The starting design is an antibody Fv that sits against the double-stranded RNA-binding domain (DRBM) of ribonuclease 3 from Syntrophobacter fumaroxidans. All structures and binding effects here are computed, and none was measured.

Target: DYKTQLQELTQARYKLTPVYVLDREEGPDHDKTFHMNVVLEGQVLAGGSGKSKKDAQQAAAEKALQIIAA

Starting design: VH: QVQLVQSGAEVKKPGASVKVSCKASGYTFTSGPMHWVRQAPGQGLEWIGYILPPLGITYYNQKFKNRVTMTRDTSTSTAYMELSRLRSEDTAVYYCARDYNVEGRFISYFDIWGQGTTLTVSS VL: DIQMTQSPSSLSASVGDRVTITCKASQSLSKRGDNLLNWYQQKPGKAPKLLIYAASSLQSGVPSRFSGSGSGTDFTLTISPVQAEDFATYYCQQDLQFPTTFGAGTKLELK

Numbering is sequential along each chain, and binder residues are marked heavy or light. Heavy P33, Y50 and L52 gather around target Y14. On one side, heavy L55 and I57 meet target strand residues L40, Q43 and L45. On the other, heavy N101 and F106 cover target helix residues Q11 to R13. Light R32 pairs with target E8, while light D95 and F98 hold target loop residue K15.

Each round is compared with the baseline, the best design so far.

## Round 1

Problem: What does light L96D, in CDR-L3, do to binding?

Solution: Predicted binding is about the same. Leucine and aspartate both only graze target K15, so the added negative charge makes no salt bridge. The baseline stays.

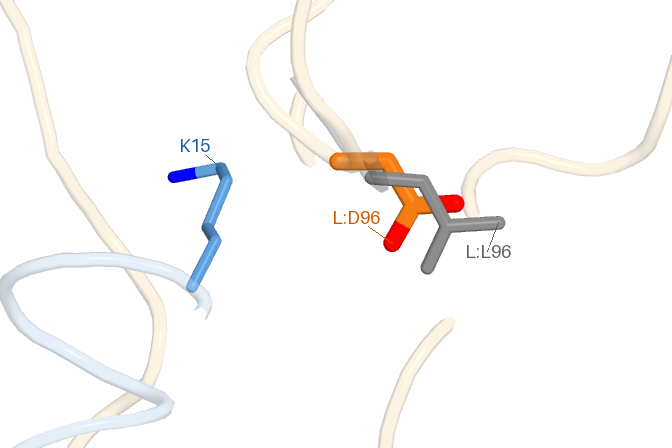
Light L96D beside target K15, with the old side chain gray, the new one orange and the target blue. Here and below, any dashes link polar atoms that lie close in one sampled model; the text counts only contacts that most of the models share.

## Round 2

Problem: How does the neighbouring substitution, light Q97I, fare?

Solution: The predicted effect is neutral, and the baseline stands. Whether polar or hydrophobic, this residue hardly reaches target K15.

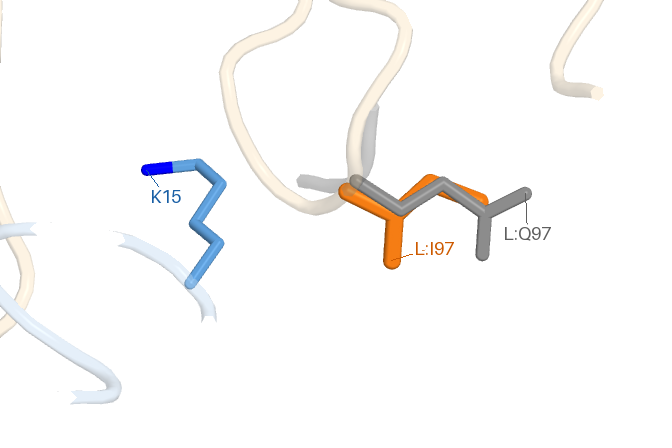
Light Q97I beside target K15.

## Round 3

Problem: What follows when light D95Q removes a charge from CDR-L3?

Solution: The modelled interaction is about as strong as before. Aspartate makes a salt bridge and a backbone hydrogen bond with target K15, and glutamine loses both. The contacts do not explain why this costs so little. Aspartate stays.

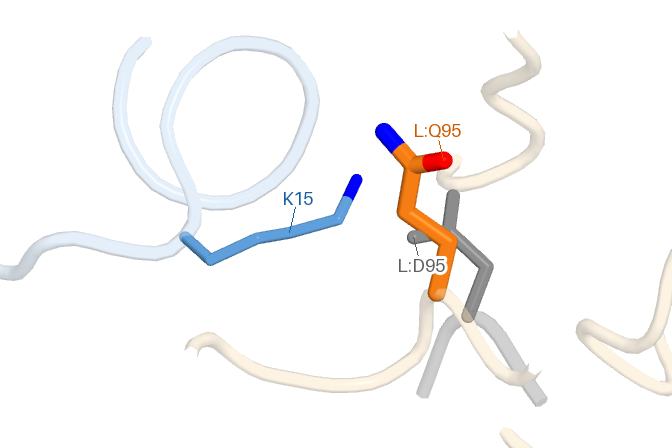
Light D95Q beside target K15.

## Round 4

Problem: What is the effect of light F98L, also in CDR-L3?

Solution: It brings a large predicted gain and becomes the baseline. Both side chains rest against target K15, while light D95 trades its backbone hydrogen bond to that lysine for close packing. The smaller leucine may let the loop fit more snugly.

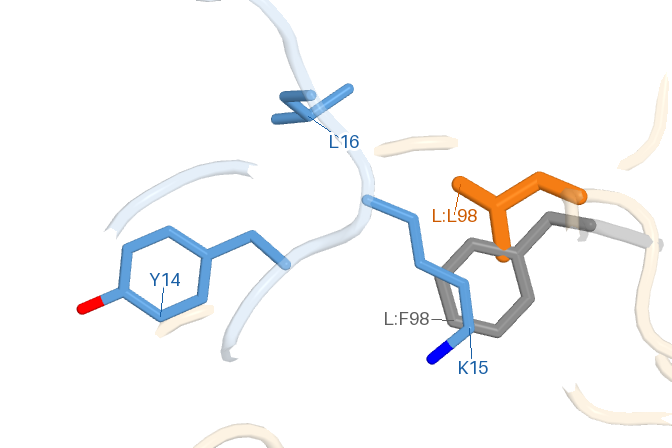
Light F98L with target Y14, K15 and L16.

## Round 5

Problem: How does heavy N101V, in CDR-H3, compare?

Solution: It is predicted to impair binding and is dropped. Valine still lies against target R13 but cannot make asparagine's hydrogen bond to the backbone of target A12. Heavy I57 also loses target E41, and a new hydrogen bond from heavy S108 to target K15 apparently does not compensate.

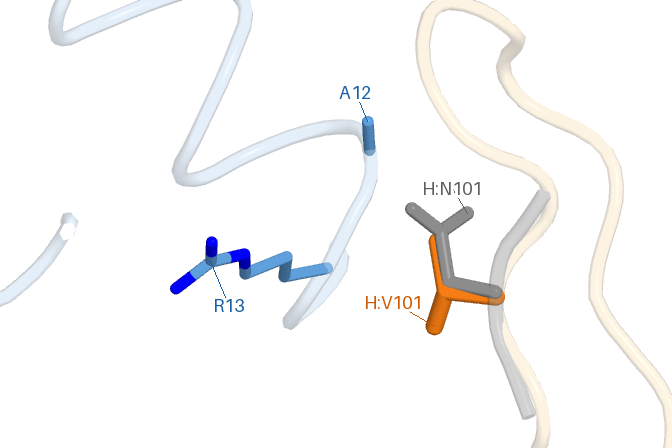
Heavy N101V with target A12 and R13.

## Round 6

Problem: What does heavy L52F/L55F/I57V do in CDR-H2?

Solution: Predicted binding is weaker, so the baseline holds. Heavy F52 keeps target Y14 and adds I68, and heavy F55 presses on target L45, I67 and I68, which leucine only brushes. Heavy V57 keeps target Q43 but loses L40 and E41. Extra hydrophobic contact need not mean a better fit, though no single substitution can be blamed.

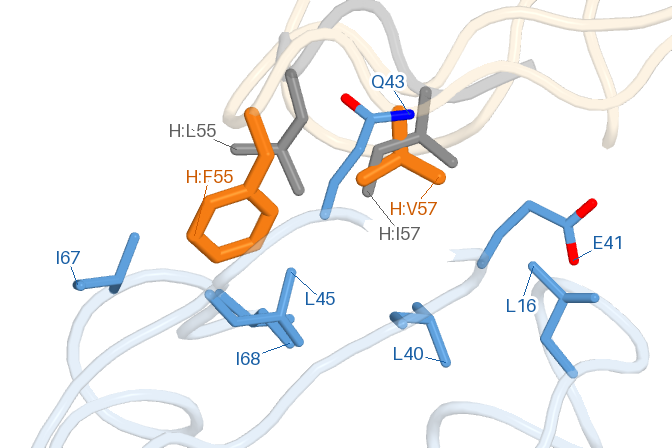
Heavy L55F/I57V with target L40, E41, Q43, L45, I67 and I68.

## Round 7

Problem: What happens with heavy P54R, in the same loop?

Solution: The modelled interaction gets stronger, and this variant becomes the baseline. Proline has no lasting target contact, whereas arginine just reaches target I67 and A70 at the domain's end. Such light contact explains little, but longer reach or a freer backbone may contribute.

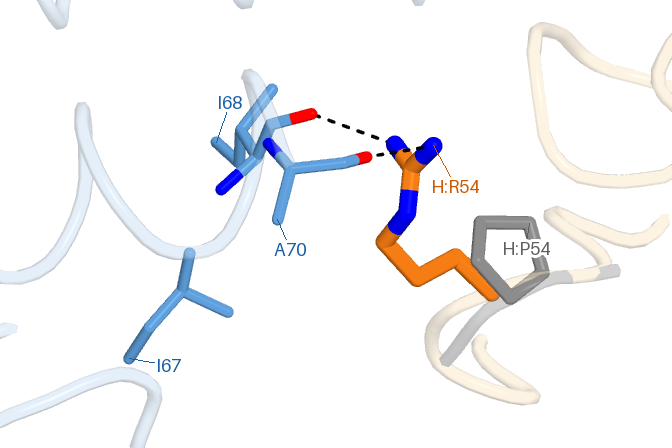
Heavy P54R with target I67, I68 and A70.

## Round 8

Problem: How does heavy L52V/heavy I57E/light R32K, spanning CDR-H2 and CDR-L1, fare?

Solution: The predicted loss is large, and the set is discarded. In the baseline, heavy L52 meets target Y14, heavy I57 meets target L40, E41 and Q43, and light R32 pairs with target E8. The variant cannot be placed reliably, so its contacts are unknown. Repulsion between the new glutamate and target E41 is one possibility.

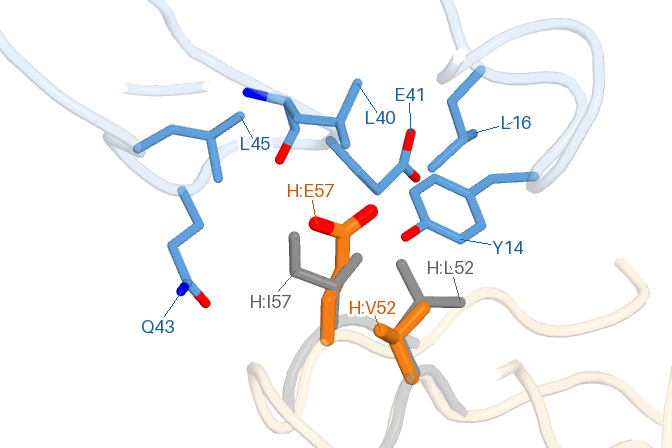
Heavy L52V/I57E overlaid on the baseline pose, with target Y14, L40, E41 and Q43.

## Round 9

Problem: What comes of heavy L52G/heavy F106Y/light R32W?

Solution: Predicted binding is far weaker, and none is kept. Glycine gives up most contact with target Y14, and tryptophan loses the salt bridge to target E8. Tyrosine preserves the packing against target Q11 and A12. The first two changes look more costly, but their effects are not separated here.

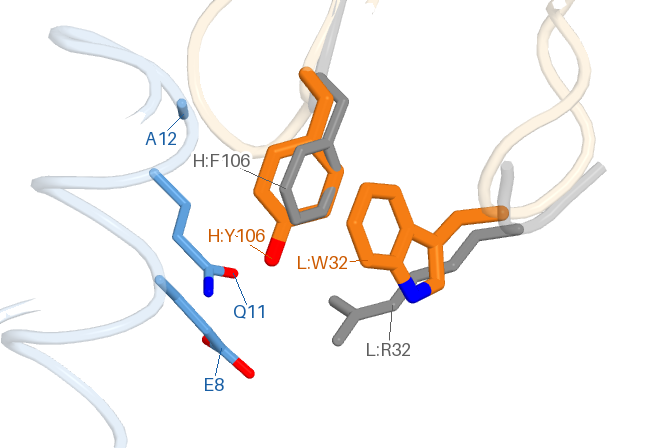
Heavy F106Y/light R32W with target E8, Q11 and A12.

## Round 10

Problem: What does heavy I57V do alone?

Solution: Predicted binding is essentially unchanged, so isoleucine stays. The shorter valine loses target L40 but keeps E41 and Q43, while heavy R54 gains contact with target I68. This suggests that the loss in round 6 involves the phenylalanines.

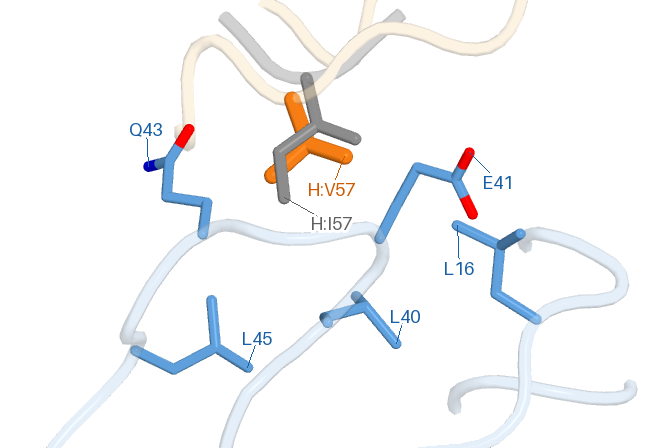
Heavy I57V with target L40, E41 and Q43.

## Round 11

Problem: How does heavy F106R, in CDR-H3, affect binding?

Solution: The predicted effect is strongly negative, and phenylalanine stays. Arginine keeps target A12 and forms a salt bridge with target E8, but loses the packing against target Q11. Heavy I57 also loses target L40. A flat ring seems to suit this helix surface better than a flexible, charged chain.

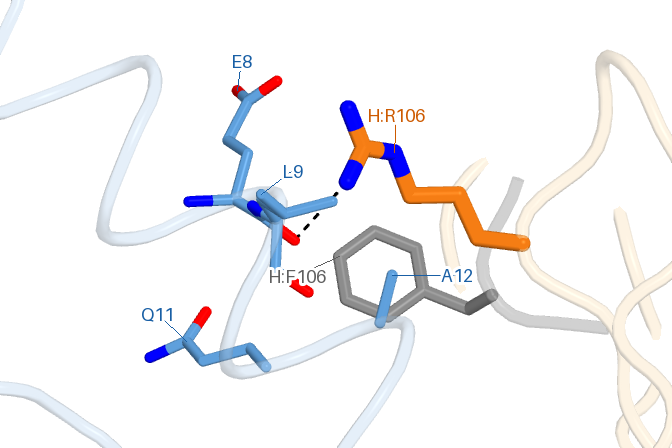
Heavy F106R with target E8, Q11 and A12.

## Round 12

Problem: What follows from heavy Y50V, in CDR-H2?

Solution: The modelled interaction gets much weaker, so tyrosine is retained. It lies against target Y14 and hydrogen-bonds to that residue's backbone. Valine, short and without a hydroxyl, does neither, and the binder shifts position. The tyrosine probably anchors the pose.

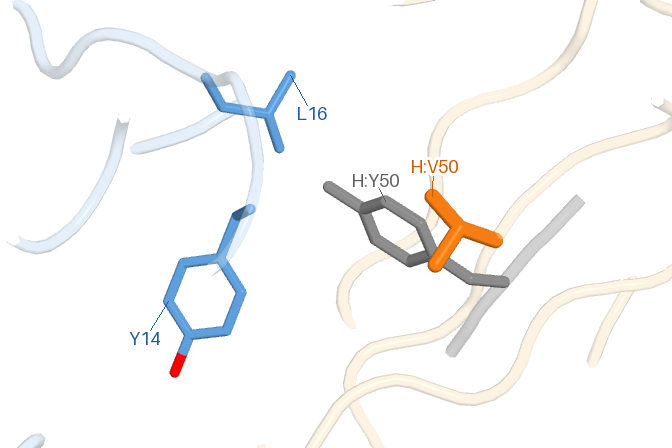
Heavy Y50V with target Y14 and L16.

## Round 13

Problem: What happens when heavy L55N makes this CDR-H2 position polar?

Solution: A large predicted loss leaves the baseline in place. Leucine's backbone hydrogen bond to target Q43 disappears, and asparagine only skims target L45, I67 and I68. A polar amide is probably a poor match for that hydrophobic patch.

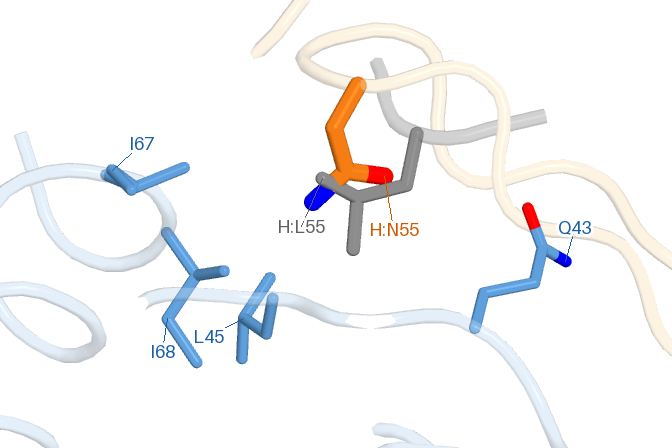
Heavy L55N with target Q43, L45, I67 and I68.

## Round 14

Problem: How does heavy T58Y/N101E/F106R compare?

Solution: It is predicted to impair binding severely and is set aside. Tyrosine gains packing and a backbone hydrogen bond with target Q43, while glutamate and arginine form salt bridges with target R13 and E8, respectively. However, the hydrogen bond to target A12 and the packing against Q11 vanish. Light R32 also loses target E8, perhaps through competition. Heavy F106R, damaging alone, may account for much of the result.

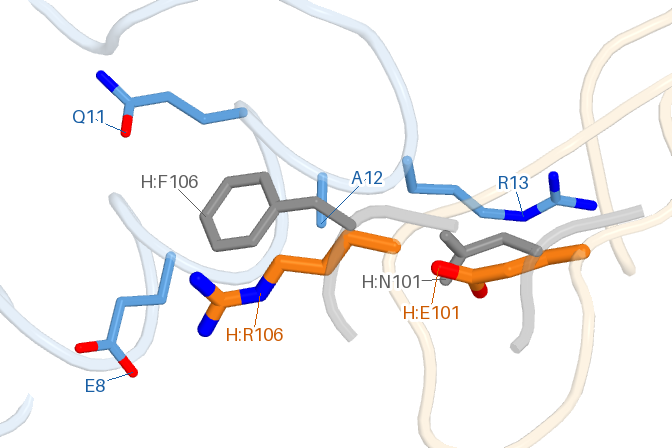
Heavy N101E/F106R with target E8, Q11, A12 and R13.

## Round 15

Problem: What is the effect of heavy R105Y, in CDR-H3?

Solution: Predicted binding is much weaker, and arginine stays. It only brushes target A12, yet with tyrosine the binder moves, leaving the new ring loosely near target D23 and N37. The contacts give no clear cause, though arginine may support the loop's shape.

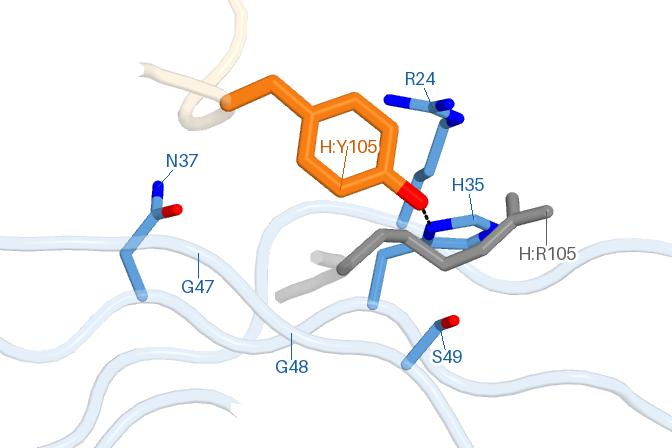
Heavy R105Y, with the baseline binder overlaid on the variant's pose, near target R24, H35 and N37.

## Round 16

Problem: What does heavy L55F/heavy N101Q/light L98A do?

Solution: The predicted effect is sharply negative, and the baseline holds. The original residues engage target Q43, A12 with R13, and K15, respectively, but no dependable pose emerges for the variant. Alanine may be too small to cover target K15, although any of the three substitutions could contribute.

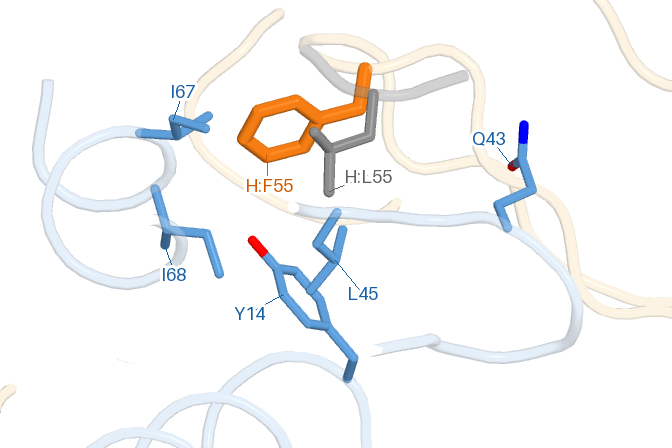
Heavy L55F with target Q43, L45, I67 and I68.

## Round 17

Problem: How does heavy G56N/heavy I57V/light L96R fare?

Solution: It is predicted to improve binding and becomes the baseline. Asparagine adds a faint contact with target Q43, valine keeps Q43 while losing target L40 and E41, and arginine, like leucine, scarcely meets target K15. Heavy R54 gains packing against target I68. Since heavy I57V alone is neutral, the gain probably needs one or both of its companions, but the contacts do not show how.

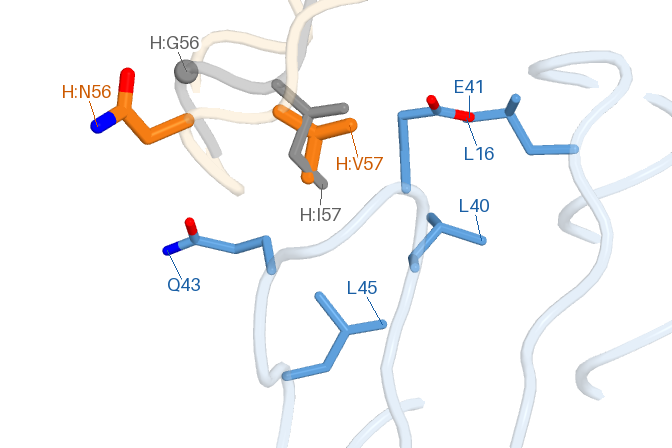
Heavy G56N/I57V with target L40, E41 and Q43.

## The best design

The round 17 variant ranks highest, with predicted binding far stronger than at the start. It carries heavy P54R/G56N/I57V and light L96R/F98L.

Final design: VH: QVQLVQSGAEVKKPGASVKVSCKASGYTFTSGPMHWVRQAPGQGLEWIGYILPRLNVTYYNQKFKNRVTMTRDTSTSTAYMELSRLRSEDTAVYYCARDYNVEGRFISYFDIWGQGTTLTVSS VL: DIQMTQSPSSLSASVGDRVTITCKASQSLSKRGDNLLNWYQQKPGKAPKLLIYAASSLQSGVPSRFSGSGSGTDFTLTISPVQAEDFATYYCQQDRQLPTTFGAGTKLELK

In its confidently modelled interface, heavy R54 lies against target I68 and A70 and hydrogen-bonds to the latter's backbone. Heavy L55 covers target L45 and I68, heavy Y59 meets target L16 and E41, and heavy E103 forms a salt bridge with target R13.

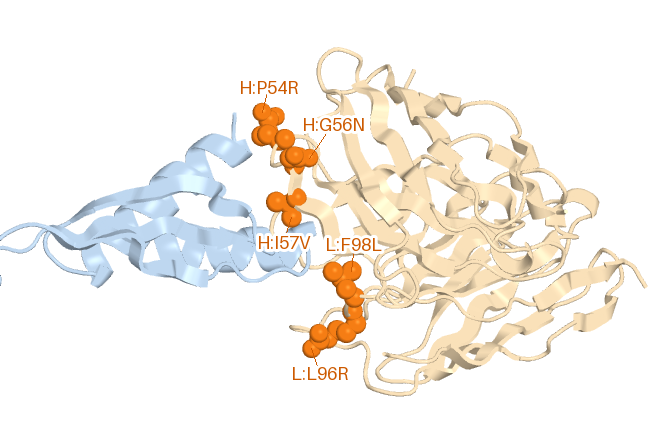
The final complex, with the target pale blue, the binder pale orange and side chains that differ from the start as orange spheres.

## What this target wants

The predictions favor enclosing target Y14 with heavy P33, L52 and especially Y50, which supplies both a ring and a hydrogen bond. Along the target helix, they favor an aromatic residue at heavy 106, a small hydrogen-bonding amide at heavy 101, and keeping light R32 opposite target E8. The hydrophobic patch around target L45 and I68 suits leucine at heavy 55, with arginine beside it at heavy 54. Near target K15, leucine is preferred to phenylalanine at light 98, while light 95 to 97 tolerate the substitutions tried. Heavy 57 accepts isoleucine or valine.

The predictions argue against valine at heavy 50 or 101, asparagine at heavy 55, tyrosine at heavy 105 and arginine at heavy 106. Resizing heavy L52 also looks risky, though it is tested only in combinations. New salt bridges are not favored when they come at the expense of existing packing and hydrogen bonds.